Designing a minibinder against lactoylglutathione lyase

Our target is lactoylglutathione lyase, with this sequence: MKIFITSLFVDDQAKALKFYTDVLGFIKKTDVPAGQFRWLTIVSPEGPADVELLLEPDENPAARAYQKALREQGIPATMFKVADIQKEYERLKNLGVVFTVPPTKMGLATGAIFDDTCGNLISIIQP

We start from this 84-residue minibinder: RKRRLVVFDRRGKEIIFDLDRKRFSGDIDALSDIELYDLLKFIMTRERMLEDGDASEEDIEAYDRSTDAFLEGLGAEREEVEED

Structure prediction before any mutation:
């Protein structure tokens, strides 16, 4: 079993695409329209190219309730690995990203949490 | 001639997805935008199953039953139309 396509709910797919590509540095892979929505996937330029993140509309009320509950509890929707968390923190702060948790040592790892502006808190970790 | 998926809506009219151009046409207003997106999710997932090459013929048939259950809930039904 492999991770193939995994979903992240977003409140606005165009806004999410801009944030995840221009700010976070992901690359758009697939973009297919369906009315006002789209099948929209991104990949990491660091690889692997066959693992995709689907930026999925949160139009389903269950998805919106899930996002709201996680955010109110301070629970990140997902976690990304970074090679140099202090460098990423400074870069992202300079681009206006709001961190709810600055780089914080958690045993041998260092983690941080930021607001993706799309309804989610996102964790980054330097193992 | 072209690879496409045909869905018949509640009125018996066609909603068509062109698998090469990746575009809907026909009676698309019979579905809400989110229903159309959910249909596209089934289509794109199926295309990725075929592209990956790991899915058996039985797995594809099982997935198509899930798609048919979704369409039945909308009062619609699927027919795959192959190119000549």
């Amino acid at each position: 079993m492999k991770i193939f396509i995994t979903s992240l709910f977003v409140d606005d797919q165009a806004k999410a695409l801009k944030f995840y590509t221009d700010v976070l540095g992901f690359i758009k892979k697939t973009d297919v329209p369906a009315g006002q929505f789209r099948w929209l996937t991104i990949v990491s330029p660091e690889g692997p190219a066959d693992v995709e993140l689907l930026l999925e509309p949160d139009e389903n009320p269950a998805a919106r309730a899930y996002q709201k509950a996680l955010r109110e509890q301070g629970i990140p929707a997902t976690m990304f690995k970074v090679a140099d968390i202090q460098k990423e923190y400074e870069r992202l702060k300079n681009l206006g990203v709001v961190f709810t948790v600055p780089p914080t040592k958690m045993g041998l790892a260092t983690g941080a949490i930021f607001d993706d502006t799309c309804g989610n808190l996102i964790s980054i970790i330097q193992p | 001639r072209k690879r496409r998926l045909v869905v018949f809506d509640r009125r018996g009219k066609e909603i068509i997805f062109d698998l090469d151009r990746k575009r809907f046409s026909g009676d698309i207003d019979a579905l809400s935008d989110i229903e159309l997106y959910d249909l596209l999710k089934f289509i794109m997932t199926r295309e990725r199953m075929l592209e990956d090459g790991d899915a058996s013929e039985e797995d594809i048939e099982a997935y198509d039953r899930s798609t048919d259950a979704f369409l039945e809930g909308l009062g619609a039904e699927r027919e795959e139309v192959e190119e000549d």

All the structures and binding effects we discuss are predicted by computation, not measured in a laboratory.

We begin with F17Y, K22L, F24L and I34M. In the binder's strands, Phe17 and Lys22 rest against target Val32, and Phe24 against Ala34. Ile34, in the first helix, meets target Phe37 and Glu59. The combination is predicted to be very damaging, so the starting design remains the running best. The variant cannot be placed reliably on the target, and we cannot tell which mutation is responsible.

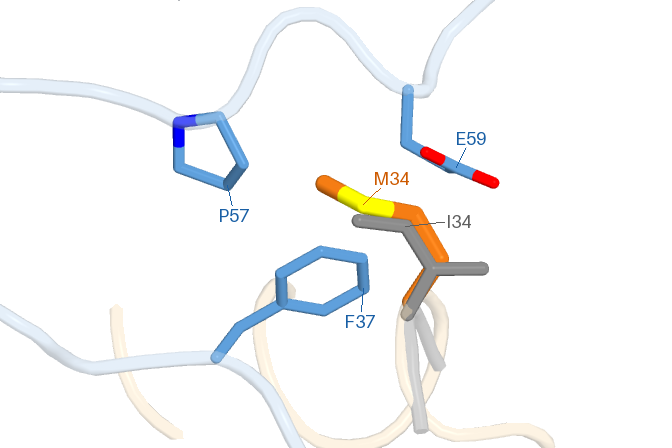
I34M near target Phe37, Pro57 and Glu59, with the old side chain gray, the new one orange and the target's residues blue. These views use one predicted model apiece and draw its polar contacts as dashes; some don't hold up in repeat predictions, and the text doesn't count them.

Next come F17L and Y37H. Phe17 touches target Val32, while Tyr37, in the first helix, lies across target Phe37, Arg38, Glu56 and Pro57. This pair ranks far lower, and we drop it. No dependable complex emerges. Both replacements are smaller and histidine is fairly polar, so lost hydrophobic coverage is a possible cause.

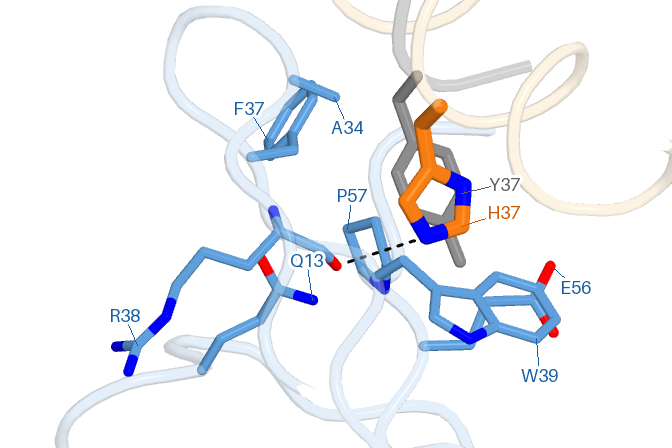
Y37H among target Phe37, Arg38, Trp39, Glu56 and Pro57.

Now consider I34R, Y37L and R48Q. Ile34 and Tyr37 share target Phe37. Farther along the helix, Arg48 touches target Phe4 and forms a salt bridge with Glu52, though it also sits near the positive Lys29. Predicted affinity is much lower. Arg34 pairs with target Glu56, but Leu37 gives up Arg38 and Glu56 while reaching Ala34 and Trp39, and Gln48 keeps only Phe4. Binder Leu40 and Met44 also lose some packing. The new charge pair probably cannot make up for these losses.

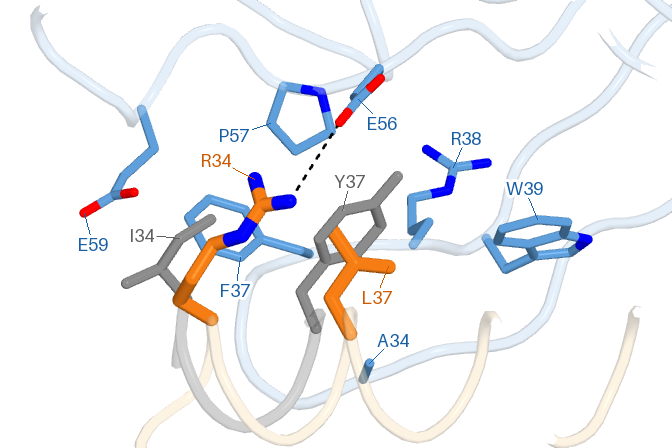
Y37L and I34R near target Phe37, Trp39, Glu56 and Glu59.

Our next step combines I34R with S66L. Ile34 lies against target Phe37 and Glu59, and Ser66, in the second helix, has no lasting target contact. The step is predicted to be advantageous and becomes the running best. Arg34 forms a salt bridge with Glu59, while Leu66 stays off the interface. Binder Tyr37 also gains target Ala34, and Arg48 hydrogen-bonds to the backbone of target Asp50. A positive charge plausibly suits this acidic spot, though Leu66 could help by supporting the fold.

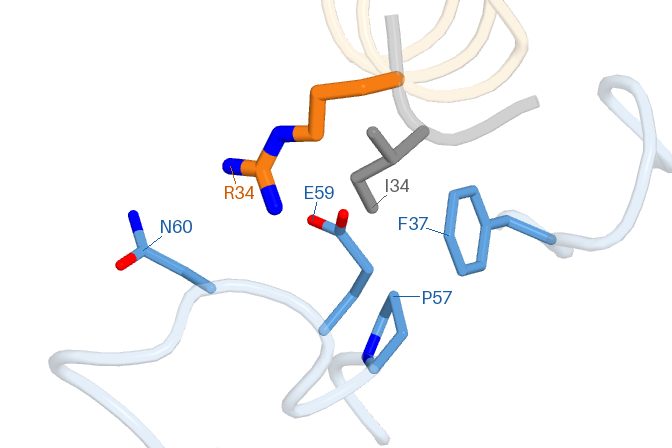
I34R beside target Phe37, Pro57, Glu59 and Asn60.

From that design we try R23I and M49Y. Arg23, in the third strand, leans on target Pro33, and Met49, in the first helix, only grazes target Phe4. The result ranks lower and is set aside. Ile23 loses touch with the target, and Tyr49 still only grazes Phe4. Isoleucine may simply be too short to reach the proline.

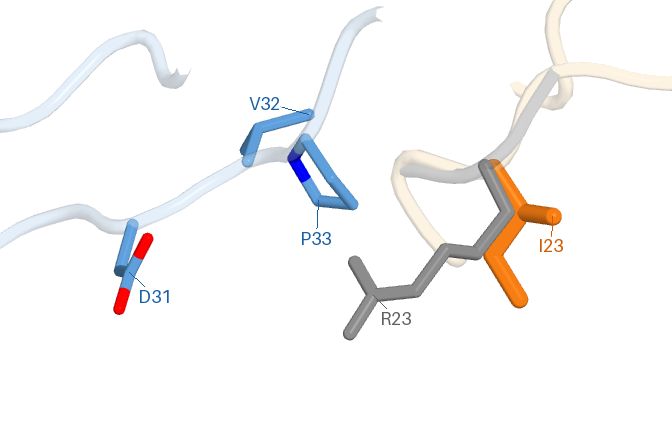
R23I near target Asp31, Val32 and Pro33.

We turn to D33N, R34F, L40W and E51D, all in the first helix. Asp33 nestles against target Gly35, Gln36 and Phe37, hydrogen-bonding to Gln36, backbone included. Arg34 pairs with target Glu59, Leu40 covers Val32, Ala34 and Trp39, and Glu51 brushes Lys29. These mutations are predicted to destabilize the complex severely, and the binding arrangement becomes uncertain. Phenylalanine cannot keep the salt bridge, and tryptophan may overcrowd position 40.

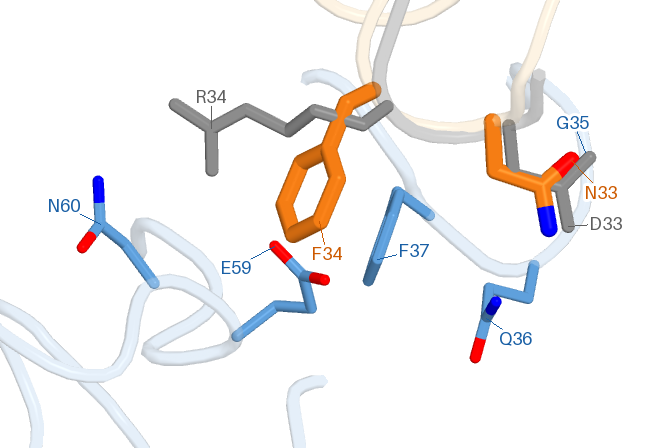
D33N and R34F, overlaid on the earlier design's pose, near target Gly35, Gln36, Phe37 and Glu59.

Then we take F17Y, T45F and D52E. Phe17 contacts target Val32. In the first helix, Thr45 skims target Trp39, and Asp52 touches Phe4 close to the similarly charged Asp50. The set is computed to be highly unfavorable. Tyr17 and binder Glu52 keep the old contacts, including the nearby like charge, and Phe45 gains target Ile5 and Trp39. The only loss is Arg48's hydrogen bond to target Asp50, so the contacts hardly explain so large a drop.

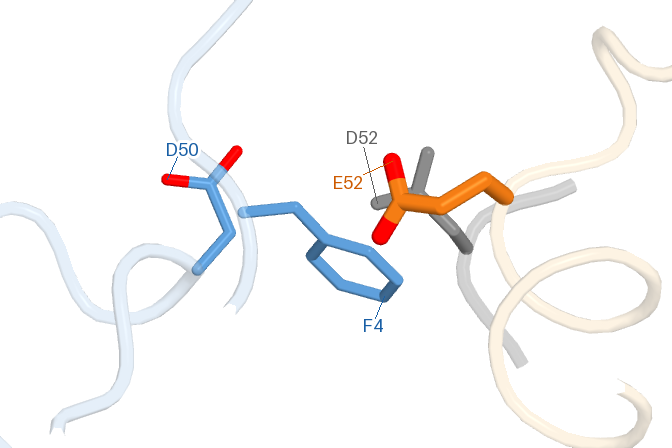
D52E beside target Phe4 and Asp50.

The following step brings F24R, D33N, L40E and D52K. Phe24 and Leu40 both touch target Ala34, with Leu40 also on Val32 and Trp39. Asp33 hydrogen-bonds to target Gln36, and Asp52 sits by Phe4 and Asp50. This variant ranks far below the running best and has no trustworthy placement. Lysine might relieve the repulsion with Asp50, but putting charges at positions 24 and 40, against a nonpolar surface, is likely to be costly.

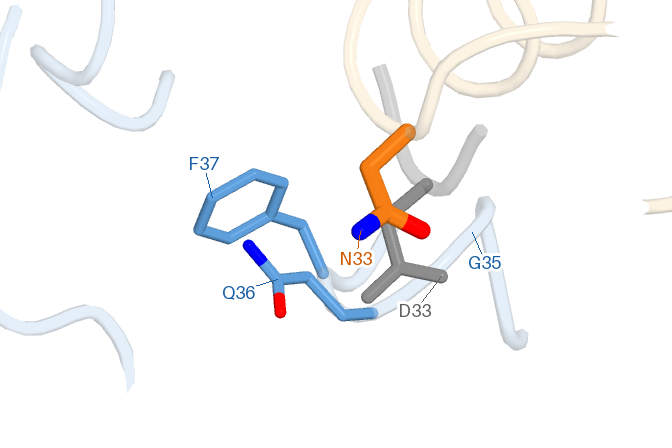
D33N against target Gly35, Gln36 and Phe37.

What about L36P and M44Q? Both sit in the first helix, where Leu36 touches target Ala34, and Met44 touches Val32 and Trp39. Predicted affinity falls sharply, and no reliable complex is found. Proline tends to break a helix, and glutamine brings a polar amide to a greasy patch, so either could be the cause.

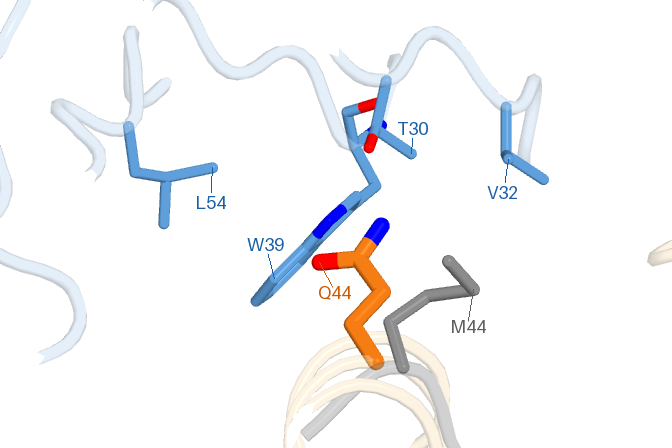
M44Q, overlaid on the earlier design's pose, near target Thr30, Val32, Trp39 and Leu54.

Staying in this helix, we make D33N, R34Q, K41P and E51M. Asp33 holds target Gln36, Arg34 pairs with Glu59, and Glu51 lightly meets Lys29. Lys41 lies along target Trp39 and forms a salt bridge with Glu56. The step is predicted to be severely damaging, leaving the binder's position unresolved. It removes the charges that pair with the target's glutamates and puts a proline mid-helix. D33N keeps appearing in poorly ranked variants, but never alone.

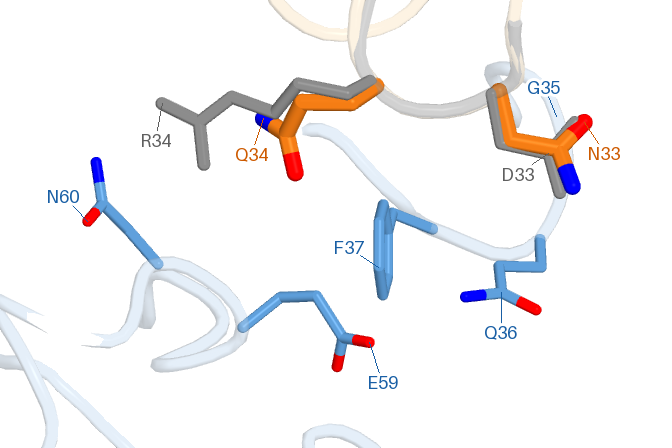
D33N and R34Q near target Gly35, Gln36, Phe37 and Glu59.

Now we have Y37F, K41Y and M49R. Tyr37 covers the target patch around Phe37 and hydrogen-bonds to Glu56. Lys41 touches Trp39 and also pairs with Glu56, while Met49 grazes Phe4. These mutations are predicted to be tolerated, ranking about level, and the running best stays. Binder Phe37 keeps most of the packing and adds Trp39, Tyr41 stays on Trp39, and Arg49 and Thr45 settle against target Phe4. The polar links to Glu56 disappear, and positions 37 and 40 lose Ala34. Perhaps new packing offsets those losses, with the ring at 37 mattering more than its hydroxyl.

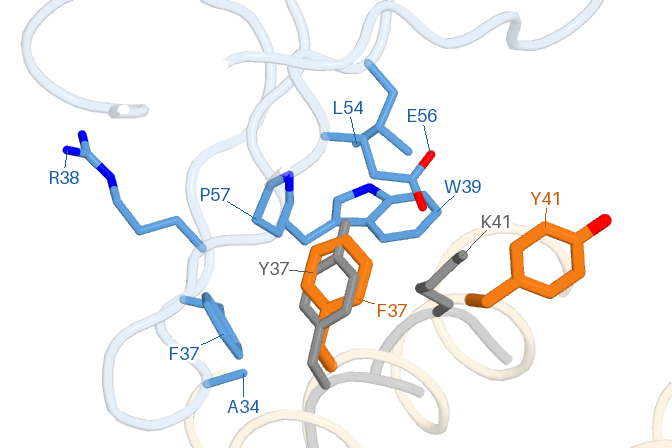
Y37F and K41Y near target Phe37, Arg38, Trp39, Glu56 and Pro57.

Next we apply L40A, M44Y and T45I. Leu40 and Met44, a helical turn apart, share target Val32 and Trp39. Leu40 also touches Ala34, and Thr45 just reaches Trp39. Together they are predicted to stabilize the complex, giving a new running best. Tyr44 spreads over target Ile5, Thr30, Trp39 and Glu52, hydrogen-bonding to Thr30 and Glu52. Ala40 keeps only Val32, and Ile45 meets Phe4.

The neighbors adjust too. Binder Arg23 hydrogen-bonds to the backbone of target Asp31, Phe24 and Tyr37 trade Ala34 for Val32 and Trp39 respectively, and Lys22 loosens from Val32. Tyrosine seems to suit this mix of nonpolar and polar partners, and alanine may make room for the adjustment, but their contributions cannot be separated.

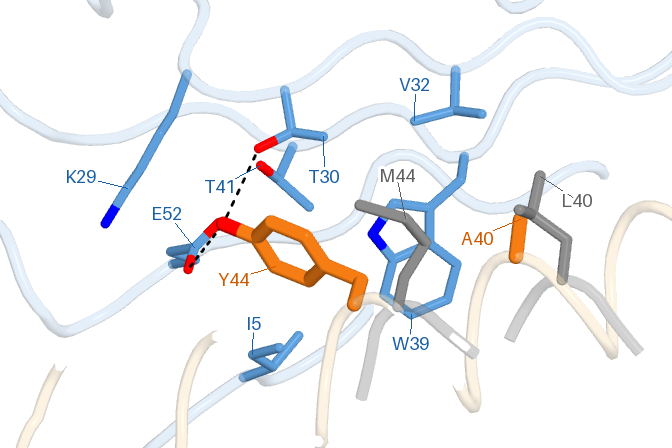
M44Y and L40A among target Ile5, Thr30, Val32, Trp39 and Glu52.

To this we add V6I, K22L, Y63H and E80L. Lys22 lightly touches target Thr30 and Val32. Val6 and Glu80, in strands, and Tyr63, in the second helix, make no sustained target contact. The variant ranks higher and becomes the running best. Leu22 only skims target Thr30, Asp31 and Val32, and the others remain off the interface. The contacts do not explain the gain, which might come from the binder's own fold.

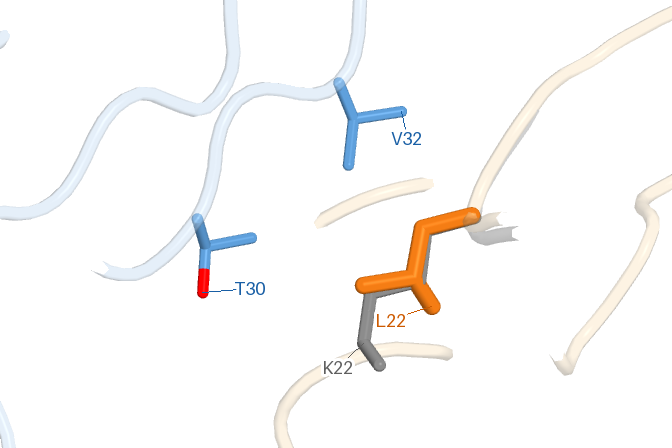
K22L beside target Thr30 and Val32.

We move on to F24Y, A40V and K41V. Phe24 and Ala40 now both meet target Val32, and Lys41 rests on Trp39. This step is computed to be strongly unfavorable, with no convincing bound arrangement. Valine is a poor helix former, and adjacent valines may strain the binding helix. Extra bulk around Val32 could also contribute.

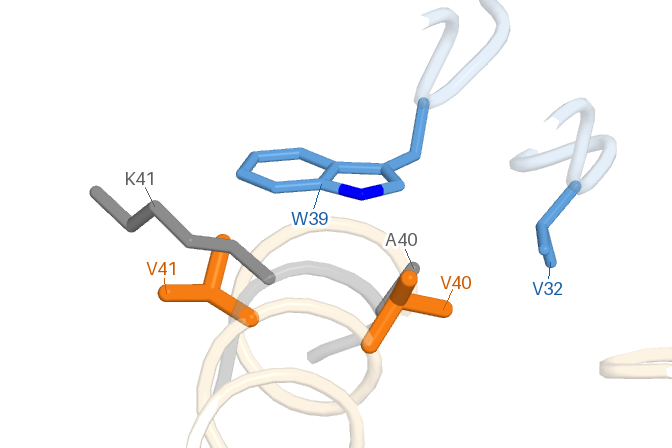
A40V and K41V near target Val32 and Trp39.

Consider F24M, R34K, Y37W and E51I. Phe24 touches target Val32, and Tyr37 spans target Phe37, Arg38, Trp39 and Pro57. Arg34, no longer paired with Glu59, only brushes Phe37, as Glu51 does Lys29. Predicted affinity is far lower, and the variant cannot be positioned with confidence. Tryptophan may be too large for a site that accepts tyrosine or phenylalanine, although the other mutations cloud that reading.

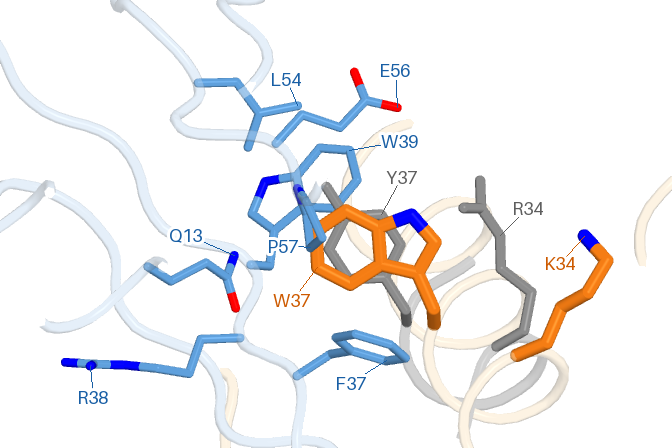
Y37W and R34K near target Phe37, Arg38, Trp39, Glu56 and Pro57.

Another step makes R23Y, F24M, K41E and R48H. Arg23 holds target Pro33 and the Asp31 backbone, Phe24 touches Val32, and Lys41 touches Trp39. Arg48 lies against target Phe4 and Asp50, hydrogen-bonding to the latter's backbone and pairing with Glu52. The change is predicted to destabilize the complex greatly, and no credible binding geometry results. Histidine probably lacks arginine's reach and charge, and Glu41 could be repelled by target Glu56.

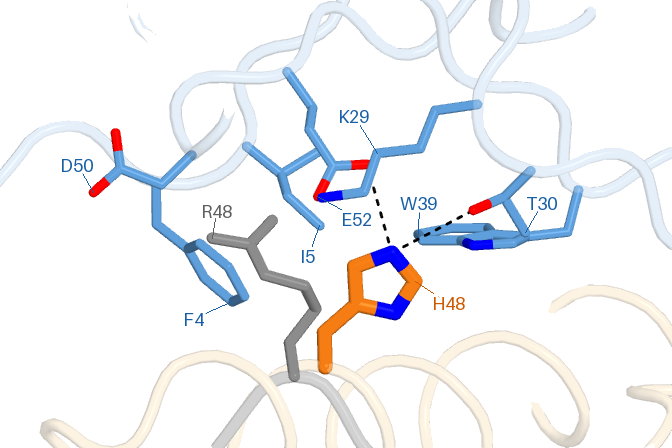
R48H near target Phe4, Lys29, Asp50 and Glu52.

We also try F24L, A40L, Y44V and I45F. Phe24 and Ala40 contact target Val32, Tyr44 spans Ile5, Thr30, Trp39 and Glu52, and Ile45 touches Phe4. The variant ranks much lower. Val44 keeps only Trp39, Leu24 merely grazes Pro33, and Phe45 leaves the target. Leu40 regains Ala34, Arg34 pairs with Glu59 again, and Arg48 trades Asp50 for a hydrogen bond to target Thr30. These gains probably cannot replace the lost packing and the tyrosine's hydrogen bonds.

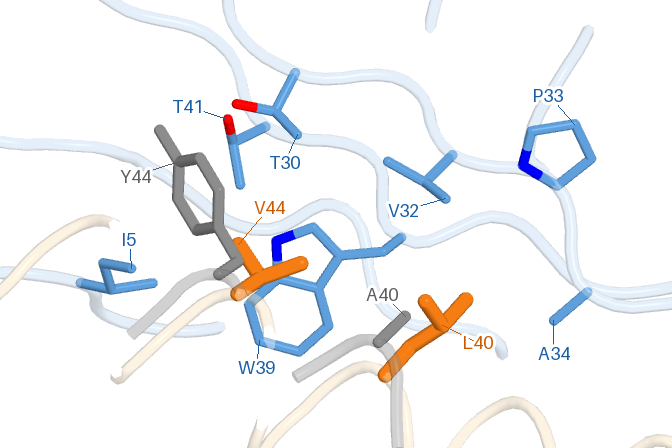
Y44V and A40L near target Ile5, Thr30, Val32, Ala34 and Trp39.

The best design overall therefore carries V6I, K22L, I34R, L40A, M44Y, T45I, Y63H, S66L and E80L. It ranks far higher than the start, and its interface is predicted with confidence.

Here is its sequence: RKRRLIVFDRRGKEIIFDLDRLRFSGDIDALSDRELYDLAKFIYIRERMLEDGDASEEDIEAHDRLTDAFLEGLGAERELVEED

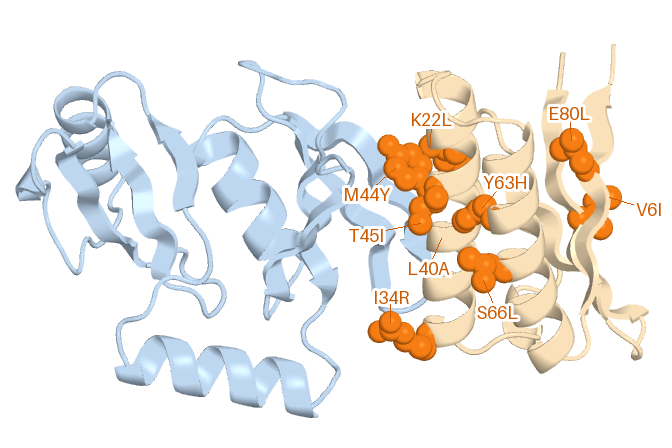
The final complex, with the target pale blue, the binder pale orange and the side chains that differ from the start as orange spheres.

So what does this target want? The predictions favor a helix laid across its strands, with a tyrosine-sized aromatic ring at binder position 37, against target Phe37, Trp39 and Pro57. They favor Tyr44, covering Trp39 and hydrogen-bonding to Thr30 and Glu52, in company with a small Ala40 and a nonpolar Ile45. Asp33 holds target Gln36 at one end, and Arg48 engages Asp50 and Glu52 at the other. Between them, Leu36 meets target Ala34 and the long Lys41 lies on Trp39. From the binder's strands, Phe17 and Phe24 cover Val32, while Arg23 reaches Asp31 and Pro33. Arginine suits position 34, though its salt bridge comes and goes.

The predictions argue against prolines or adjacent valines in the binding helix, charges on the nonpolar patch around target Val32, shorter replacements for Arg23 and Arg48, and phenylalanine at 45. Since every step combines mutations, each of these preferences is an inference.